# Side-chain requirements of a minibinder against a bacterial antitoxin

The surface covered by the binder runs across several helices and out along an extended C-terminal strand. It belongs to an antitoxin from the Terrabacteria group, and the sequence used may represent only one domain of that protein.

Target sequence: MIIKNYSYARQNLKALMTKVNDDSDMVTVTSTDDKNVVIMSESDYNSMMETLYLQQNPNNAEHLAQSIADLERGKTITKDIDV

Starting minibinder, 81 residues: GRPLAPGRIRVAVNLRLTPSDAPGVEKVTFAVNVESVHGRRPLILAVRKDELVAPDDPAFDEMFRRALERHDPRFVRRARR

Here is the predicted structure of the unmutated complex.
């Protein structure tokens, strides 16, 4: 999570949009009146919402938890794919 | 492992999960690390259960490419450059 104040975000909005899209980072923009917001890519937002919906099924939630554990343990296959 | 080039990505994934492991689910979700010449990032992708194939299946690359493009078409376009 990257944190920037309002003045910085106002002056650098395009660069922040590029960063959240390229790096899948999120930016918290702070204000002095505590009306803070988060900037994230639209694709990350849509993916998060679909994941939350799918996790309402406990079998799918267990699938994802096992997948994350495998990734963290290095229990993966590595492939190169043409795009 | 060769060095990456534009138009190629490197993926680290485990799809040992089969459709029978998630009864009553239309789509399954899984975590993956994806790397291009521009960087590496973790993703959570979703694929229809009836499209799911193991990484050693000849259809895996196309399934994965389609899932990645549905998730983030800008990532796919950027990886080509």
């Amino acid at each position: 999570m990257i944190i920037k104040n309002y003045s910085y975000a106002r002056q650098n909005l395009k660069a922040l949009m590029t960063k959240v899209n390229d790096d899948s980072d999120m930016v918290t923009v702070t204000s002095t009146d505590d009306k803070n917001v988060v900037i994230m890519s639209e694709s990350d937002y849509n993916s998060m919402m679909e994941t939350l919906y799918l996790q309402q099924n406990p079998n799918n939630a267990e699938h994802l938890a096992q997948s994350i554990a495998d990734l963290e343990r290095g229990k993966t296959i590595t492939k190169d794919i043409d795009v | 492992g060769r060095p990456l080039a534009p138009g190629r990505i490197r993926v680290a994934v485990n799809l040992r999960l089969t459709p029978s492991d998630a009864p009553g689910v239309e789509k399954v979700t899984f975590a993956v690390n994806v790397e291009s010449v521009h960087g590496r990032r973790p993703l959570i992708l979703a694929v229809r259960k009836d499209e799911l194939v193991a990484p050693d299946d000849p259809a895996f690359d196309e399934m994965f490419r389609r899932a990645l493009e549905r998730h983030d078409p800008r990532f796919v376009r950027r990886a080509r450059r």

All structures and effects described here are computed predictions, and real binding may differ. Each mutant is made from, and compared with, the best design so far, and its changes are carried forward only where stated.

## The target's helices and terminal strand

Of the starting design and T29A+R41H, the better predicted binder is the starting design. Alanine still touches target L54 but lacks threonine's hydrogen bonds to N60, while histidine gives up the contact with target S24. Either loss could be responsible.

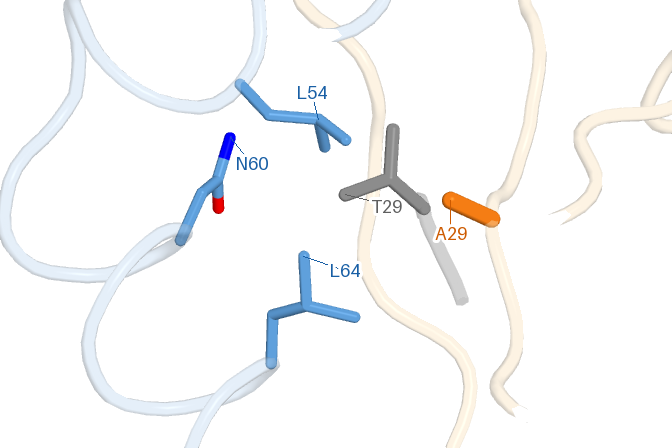
T29A beside target L54, N60 and L64, with the old side chain gray, the new one orange and target residues blue. These views use one predicted model apiece and draw its polar contacts as dashes; the description keeps to bonds found in a majority of the models.

For R16E+V28D+R41K, predicted binding is down. The aspartate gains a hydrogen bond to target H63, but binder position 16 loses its salt bridge to target D70, and lysine does not hold target S24. Placing an acid where arginine paired with an acid plausibly contributes.

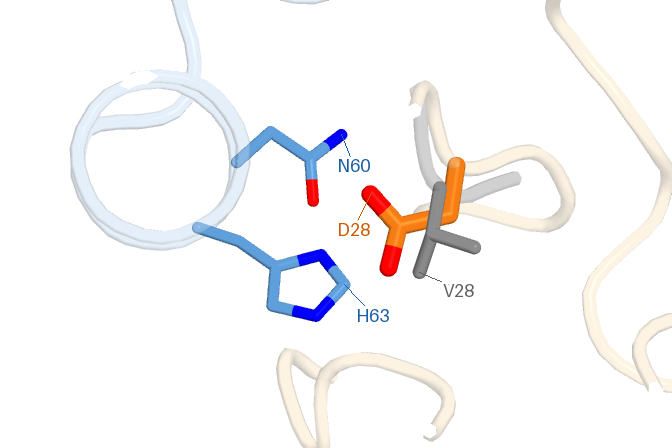
V28D with target N60 and H63.

Binding after I9V+I44T is predicted to be reduced. Valine preserves the contacts with target I81 and V83, and threonine still meets target L64. A smaller, polar side chain may suit that leucine poorly, although the contacts at the changed positions do not explain the decline.

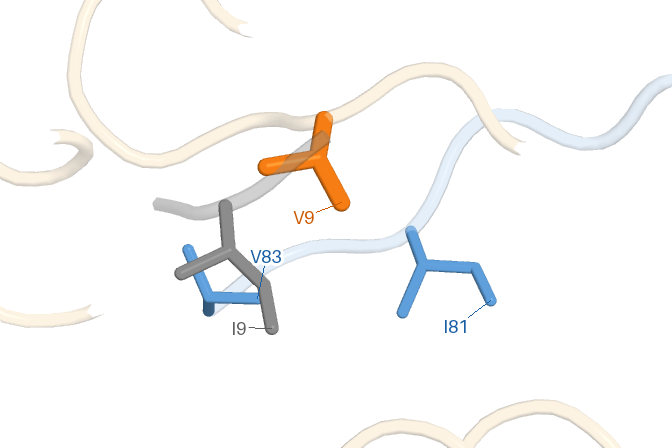
I9V with target I81 and V83.

Against the starting design, N14D+R74L is expected to be about as good a binder. Aspartate exchanges hydrogen bonds to target D70 and K75 for one to Q66, and sits near the like charge of D70. Leucine leaves target N21. New backbone pairing between binder L15 and target K75 may compensate.

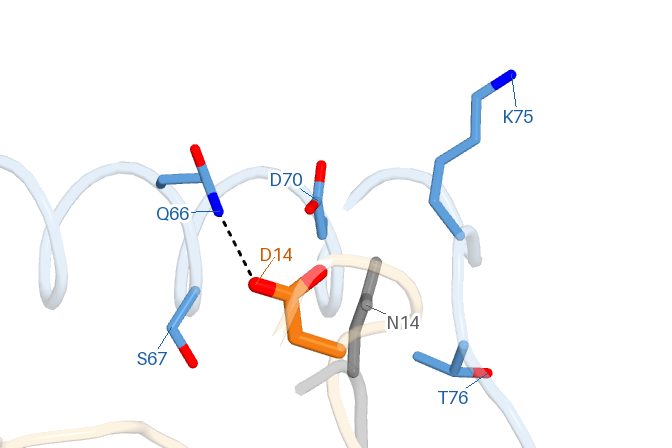
N14D among target Q66, S67, D70, K75 and T76.

The predicted binding outlook for I9M+R10E is negative. Methionine retains backbone pairing with target I81 but no longer packs against it. Glutamate forfeits the salt bridge to target D80, suggesting that a positive charge is useful at binder position 10.

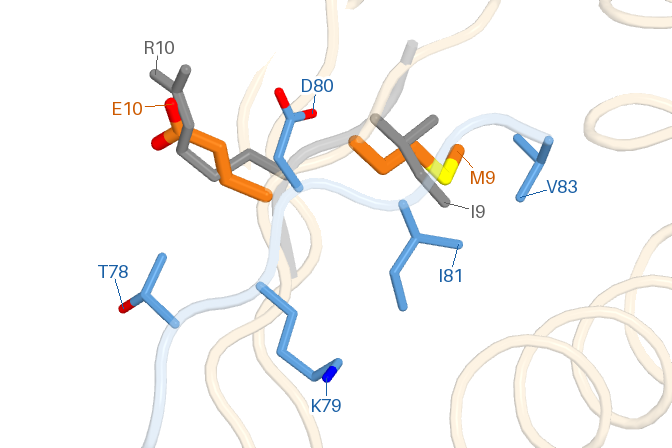
I9M+R10E along target T78, K79, D80, I81 and V83.

## The binder's long loop and flanking strands

Following L15S+S20H+R74A, the target is expected to be bound better than by the starting design, and this mutant becomes the best design so far. Serine hydrogen-bonds to the backbone of target K75 and lies against T76 and I77, extending the strand pairing. Histidine reaches target H63. Alanine rests on target D22, which gains a salt bridge from binder R77. The credit cannot be divided among the changes.

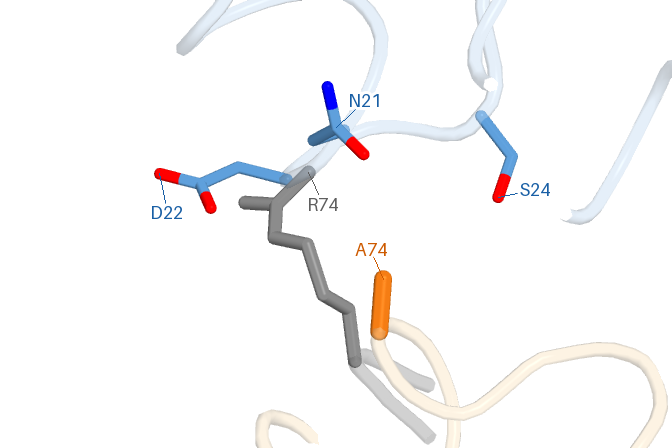
R74A near target N21, D22 and S24, with the old binder superimposed on the new pose.

Between the best design so far and I9V+A22I+V37A, the prediction favors the mutant, and its changes are kept. Isoleucine lies against target N59 and H63, where alanine only grazed N59, and probably buries more helix surface. Binder V9 keeps its backbone bond to target I81 but loses the packing there, and binder position 37 makes no lasting target contact in either form.

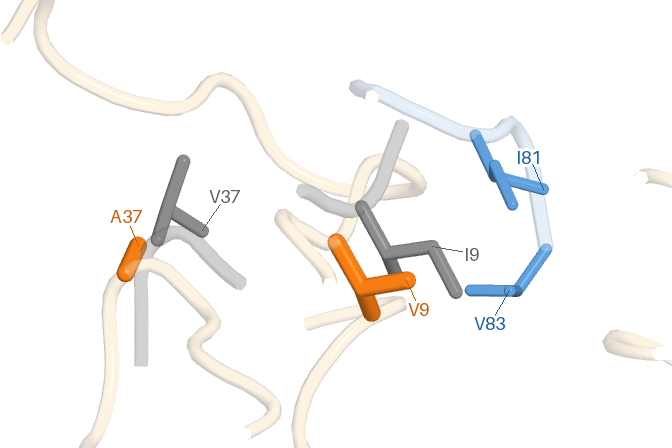
I9V+V37A, with target I81 and V83.

For T18P+T29I, computed binding is up, and both changes are carried forward. Isoleucine replaces threonine's side-chain hydrogen bonds to target Q55 and N60 with packing, while remaining against L54 and L64. A branched hydrocarbon plausibly suits this leucine-lined patch. The proline has no stable contact itself but may shape the loop, where binder P19 now meets target H63.

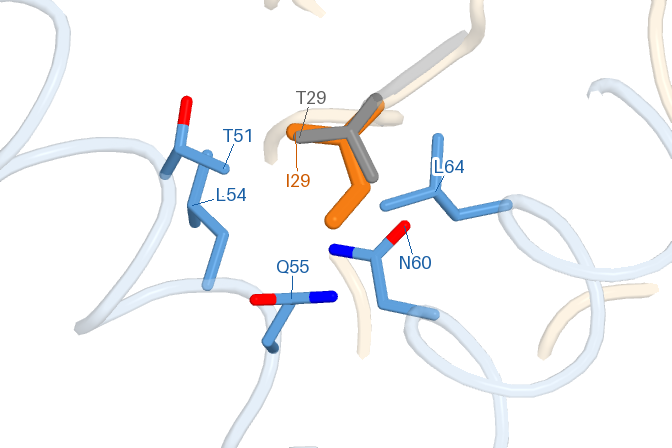
T29I among target T51, L54, Q55, N60 and L64.

After R16L+R80D, modelled binding is reduced. Leucine cannot maintain the salt bridge to target D70, and aspartate loses both the hydrogen bond and the packing that arginine made with target V83. Because V83 ends the chain, its carboxylate may also disfavor a nearby acid.

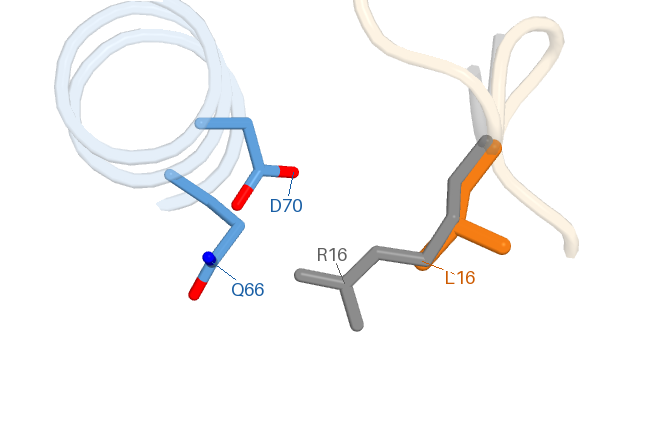
R16L with target Q66 and D70.

Compared with the best design so far, V9F+R10L is predicted to be the weaker binder. Phenylalanine adds bulk without finding a new partner. Leucine still covers target T78 and D80 but cannot form arginine's salt bridge, again suggesting that charge matters at this position.

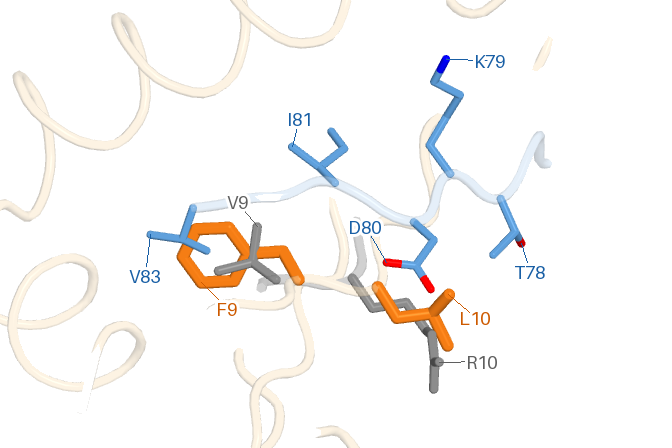
V9F+R10L along target T78, K79, D80, I81 and V83.

## Around the binder's helices

The computed outlook for F30L+D61P is strongly negative. Proline removes the salt bridge to target K79 and, lacking a backbone amide hydrogen, may disturb the binder's first helix. Hydrogen bonds from the binder's loop to target N57 and N59 also disappear. Binder F30 only brushes the target, so any cost of replacing it may arise within the binder's fold.

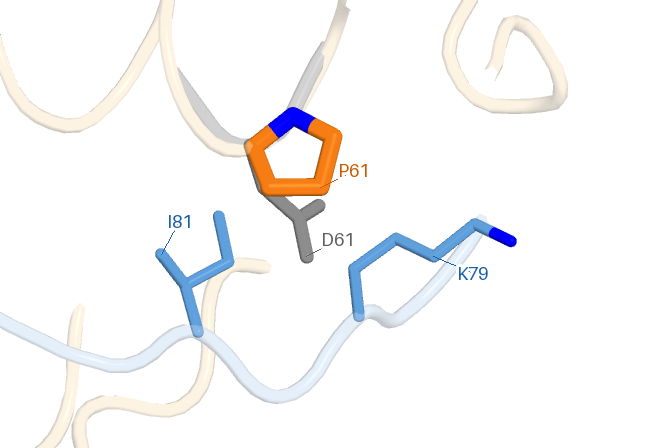
D61P with target K79 and I81.

With P19A+A74E, the target is expected to be bound less well than by the best design so far. Alanine loses the proline ring's contact with target H63. Glutamate brings negative charge beside target D22 and leaves S24. A new salt bridge from binder R78 to target D23 apparently does not offset these costs.

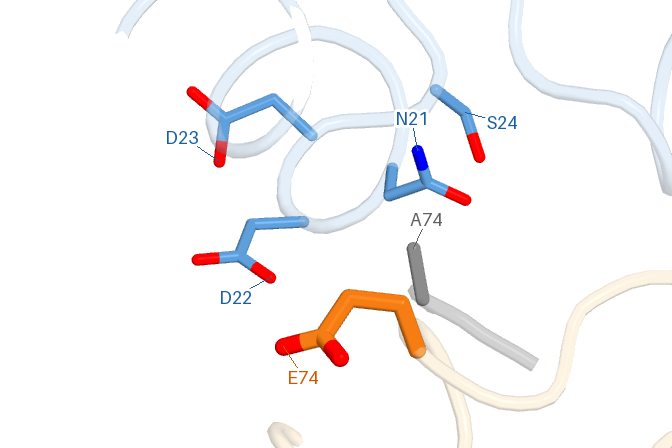
A74E near target N21, D22, D23 and S24.

Of H71K+D72H and the best design so far, the better predicted binder is the mutant, which is carried forward. Where histidine hydrogen-bonded only to target S47, the longer, charged lysine also bonds to T51 and forms a salt bridge with E50. Replacing binder D72 sacrifices a hydrogen bond to target S24 but removes a like charge near D44. Both changes plausibly suit this acidic helix.

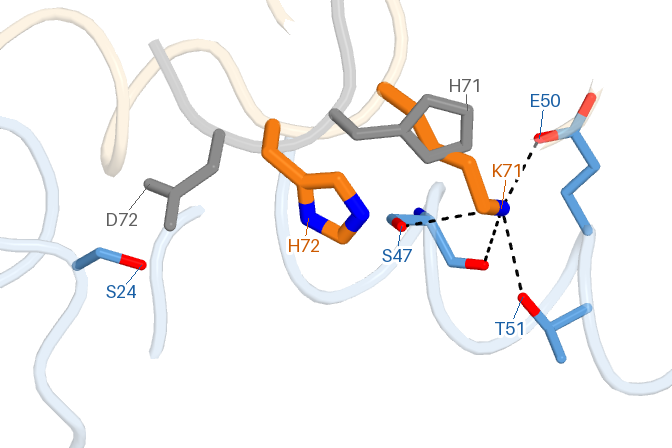
H71K+D72H with target S24, S47, E50 and T51.

For V9E+I29L+R78Y, predicted binding is sharply down. Glutamate puts a charge beside hydrophobic target V83 and stops packing against I81, while tyrosine loses the salt bridge to target D23. Leucine keeps isoleucine's partners and adds target T51, so the contacts cast more suspicion on the other changes.

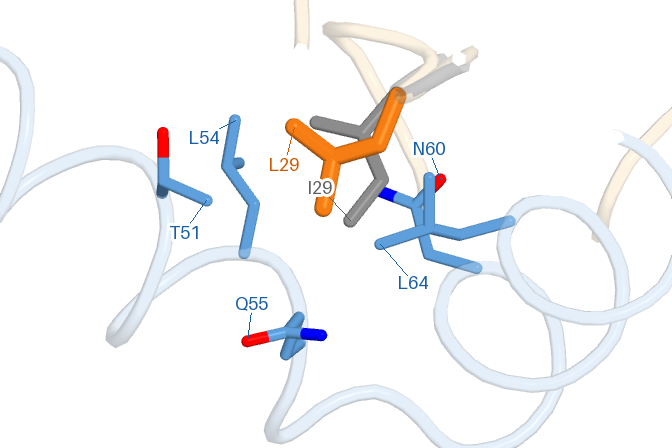
I29L among target T51, L54, Q55, N60 and L64.

Binding after V9I+R70E+K71Q is expected to be reduced. Isoleucine reproduces valine's contacts, but binder positions 70 and 71 both lose their salt bridges to target E50, and glutamine retains only a backbone hydrogen bond to target S47. The loss of positive charge is the likeliest explanation.

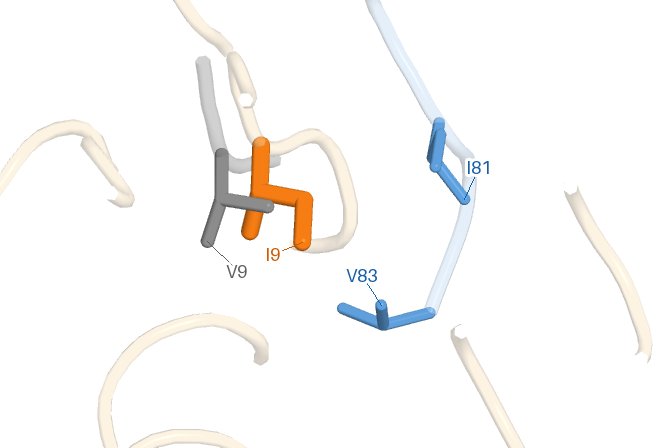
V9I with target I81 and V83.

## Along the paired strands

Relative to the best design so far, V13L+F75L is modelled as the weaker binder. Binder position 13 keeps its backbone bond to target I77, and binder F75 had only a glancing contact with target S24. The cost may be indirect, since binder S15 loosens its hold on target K75 and T76.

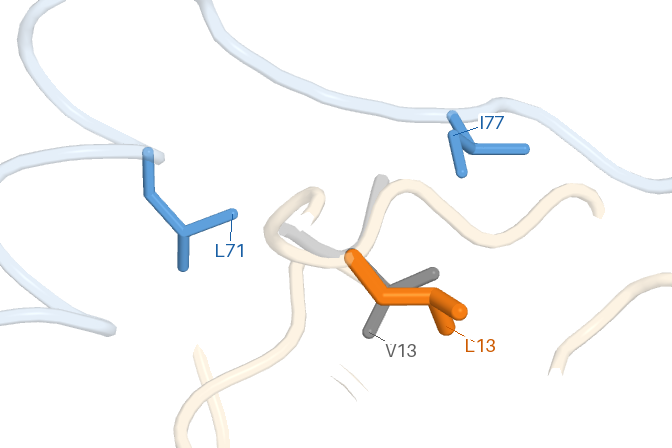
V13L with target L71 and I77.

The predicted outlook for R8D+A12V is neutral, and the mutant is not retained. Aspartate turns a salt bridge with target D82 into a meeting of like charges, while valine extends the packing from target T76 to T78. These effects may cancel, or both may be small.

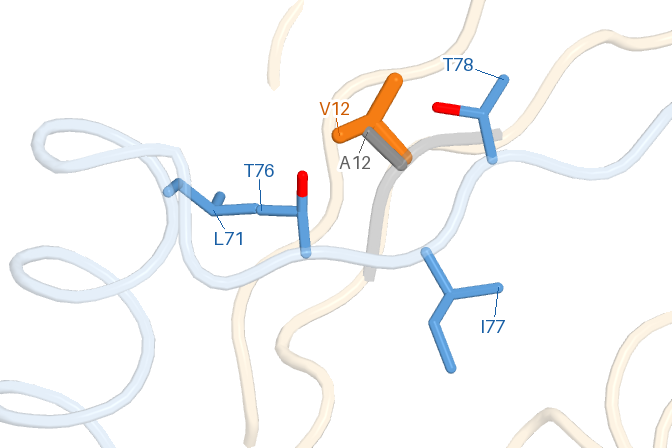
A12V with target L71, T76, I77 and T78.

Following V9Y+R16L+R80W, the target is predicted to be bound less well. Tyrosine loses valine's packing against target I81, and leucine again removes the salt bridge to target D70. Tryptophan touches target V83 without arginine's hydrogen bond. Larger rings do not appear to make up for the lost interactions.

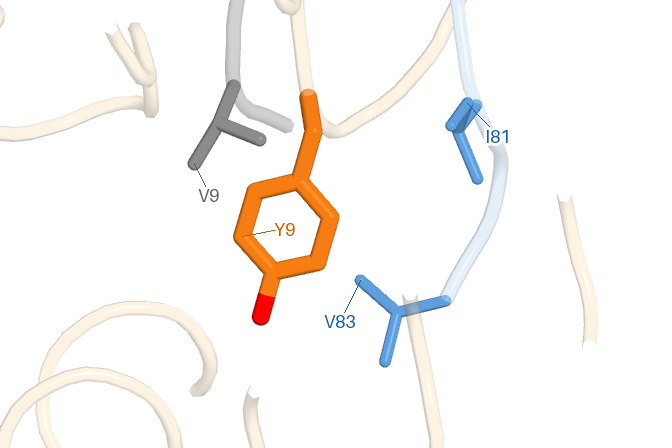
V9Y with target I81 and V83.

Between G7N+P55I and the best design so far, the latter is by far the better predicted binder. Asparagine preserves backbone pairing with target V83. Isoleucine touches target I77 and K79 but loses the backbone hydrogen bond to K79, and binder S15 disengages from target K75 and T76. Glycine and proline have unusual backbone preferences, so replacing them may distort the loops that position the paired strands.

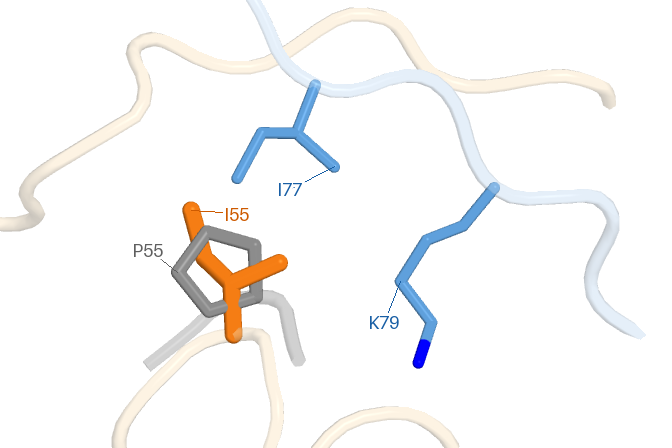
P55I with target I77 and K79.

## What the target wants from a binder

The best design overall carries I9V+L15S+T18P+S20H+A22I+T29I+V37A+H71K+D72H+R74A. It is predicted to bind far better than the starting design, with a confidently modelled interface.

Final sequence: GRPLAPGRVRVAVNSRLPPHDIPGVEKVIFAVNVESAHGRRPLILAVRKDELVAPDDPAFDEMFRRALERKHPAFVRRARR

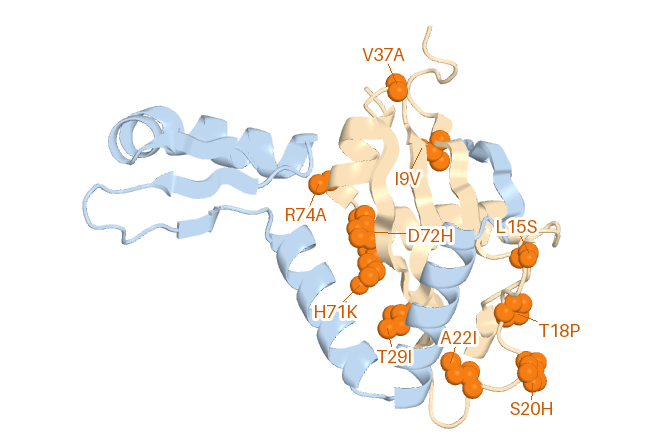
The final complex, with the target pale blue, the binder pale orange and side chains that differ from the start as orange spheres.

The predictions favor a binder whose residues 7 to 15 pair, backbone to backbone, with the target's terminal strand. Valine or isoleucine at binder position 9 suits target I81 and V83, and serine at 15 bonds to target K75. Against the target's helices, they favor nonpolar binder side chains: P19 and I22 at target H63, I29 at target L54 and L64, and I44 at target L64.

Complementary charges surround this packing. Binder R10 pairs with target D80, R16 with target D70, R70 and K71 with target E50, R77 and R78 with target D22 and D23, and D61 with target K79.

The predictions disfavor acids at binder positions 10, 16, 70, 74 and 80, although mutants with acids at 8 and 14 hold level. They also disfavor aromatic or acidic residues at 9, proline at 61, and replacing the binder's G7 and P55 together. Because every mutant combines changes, each single-position preference remains an inference.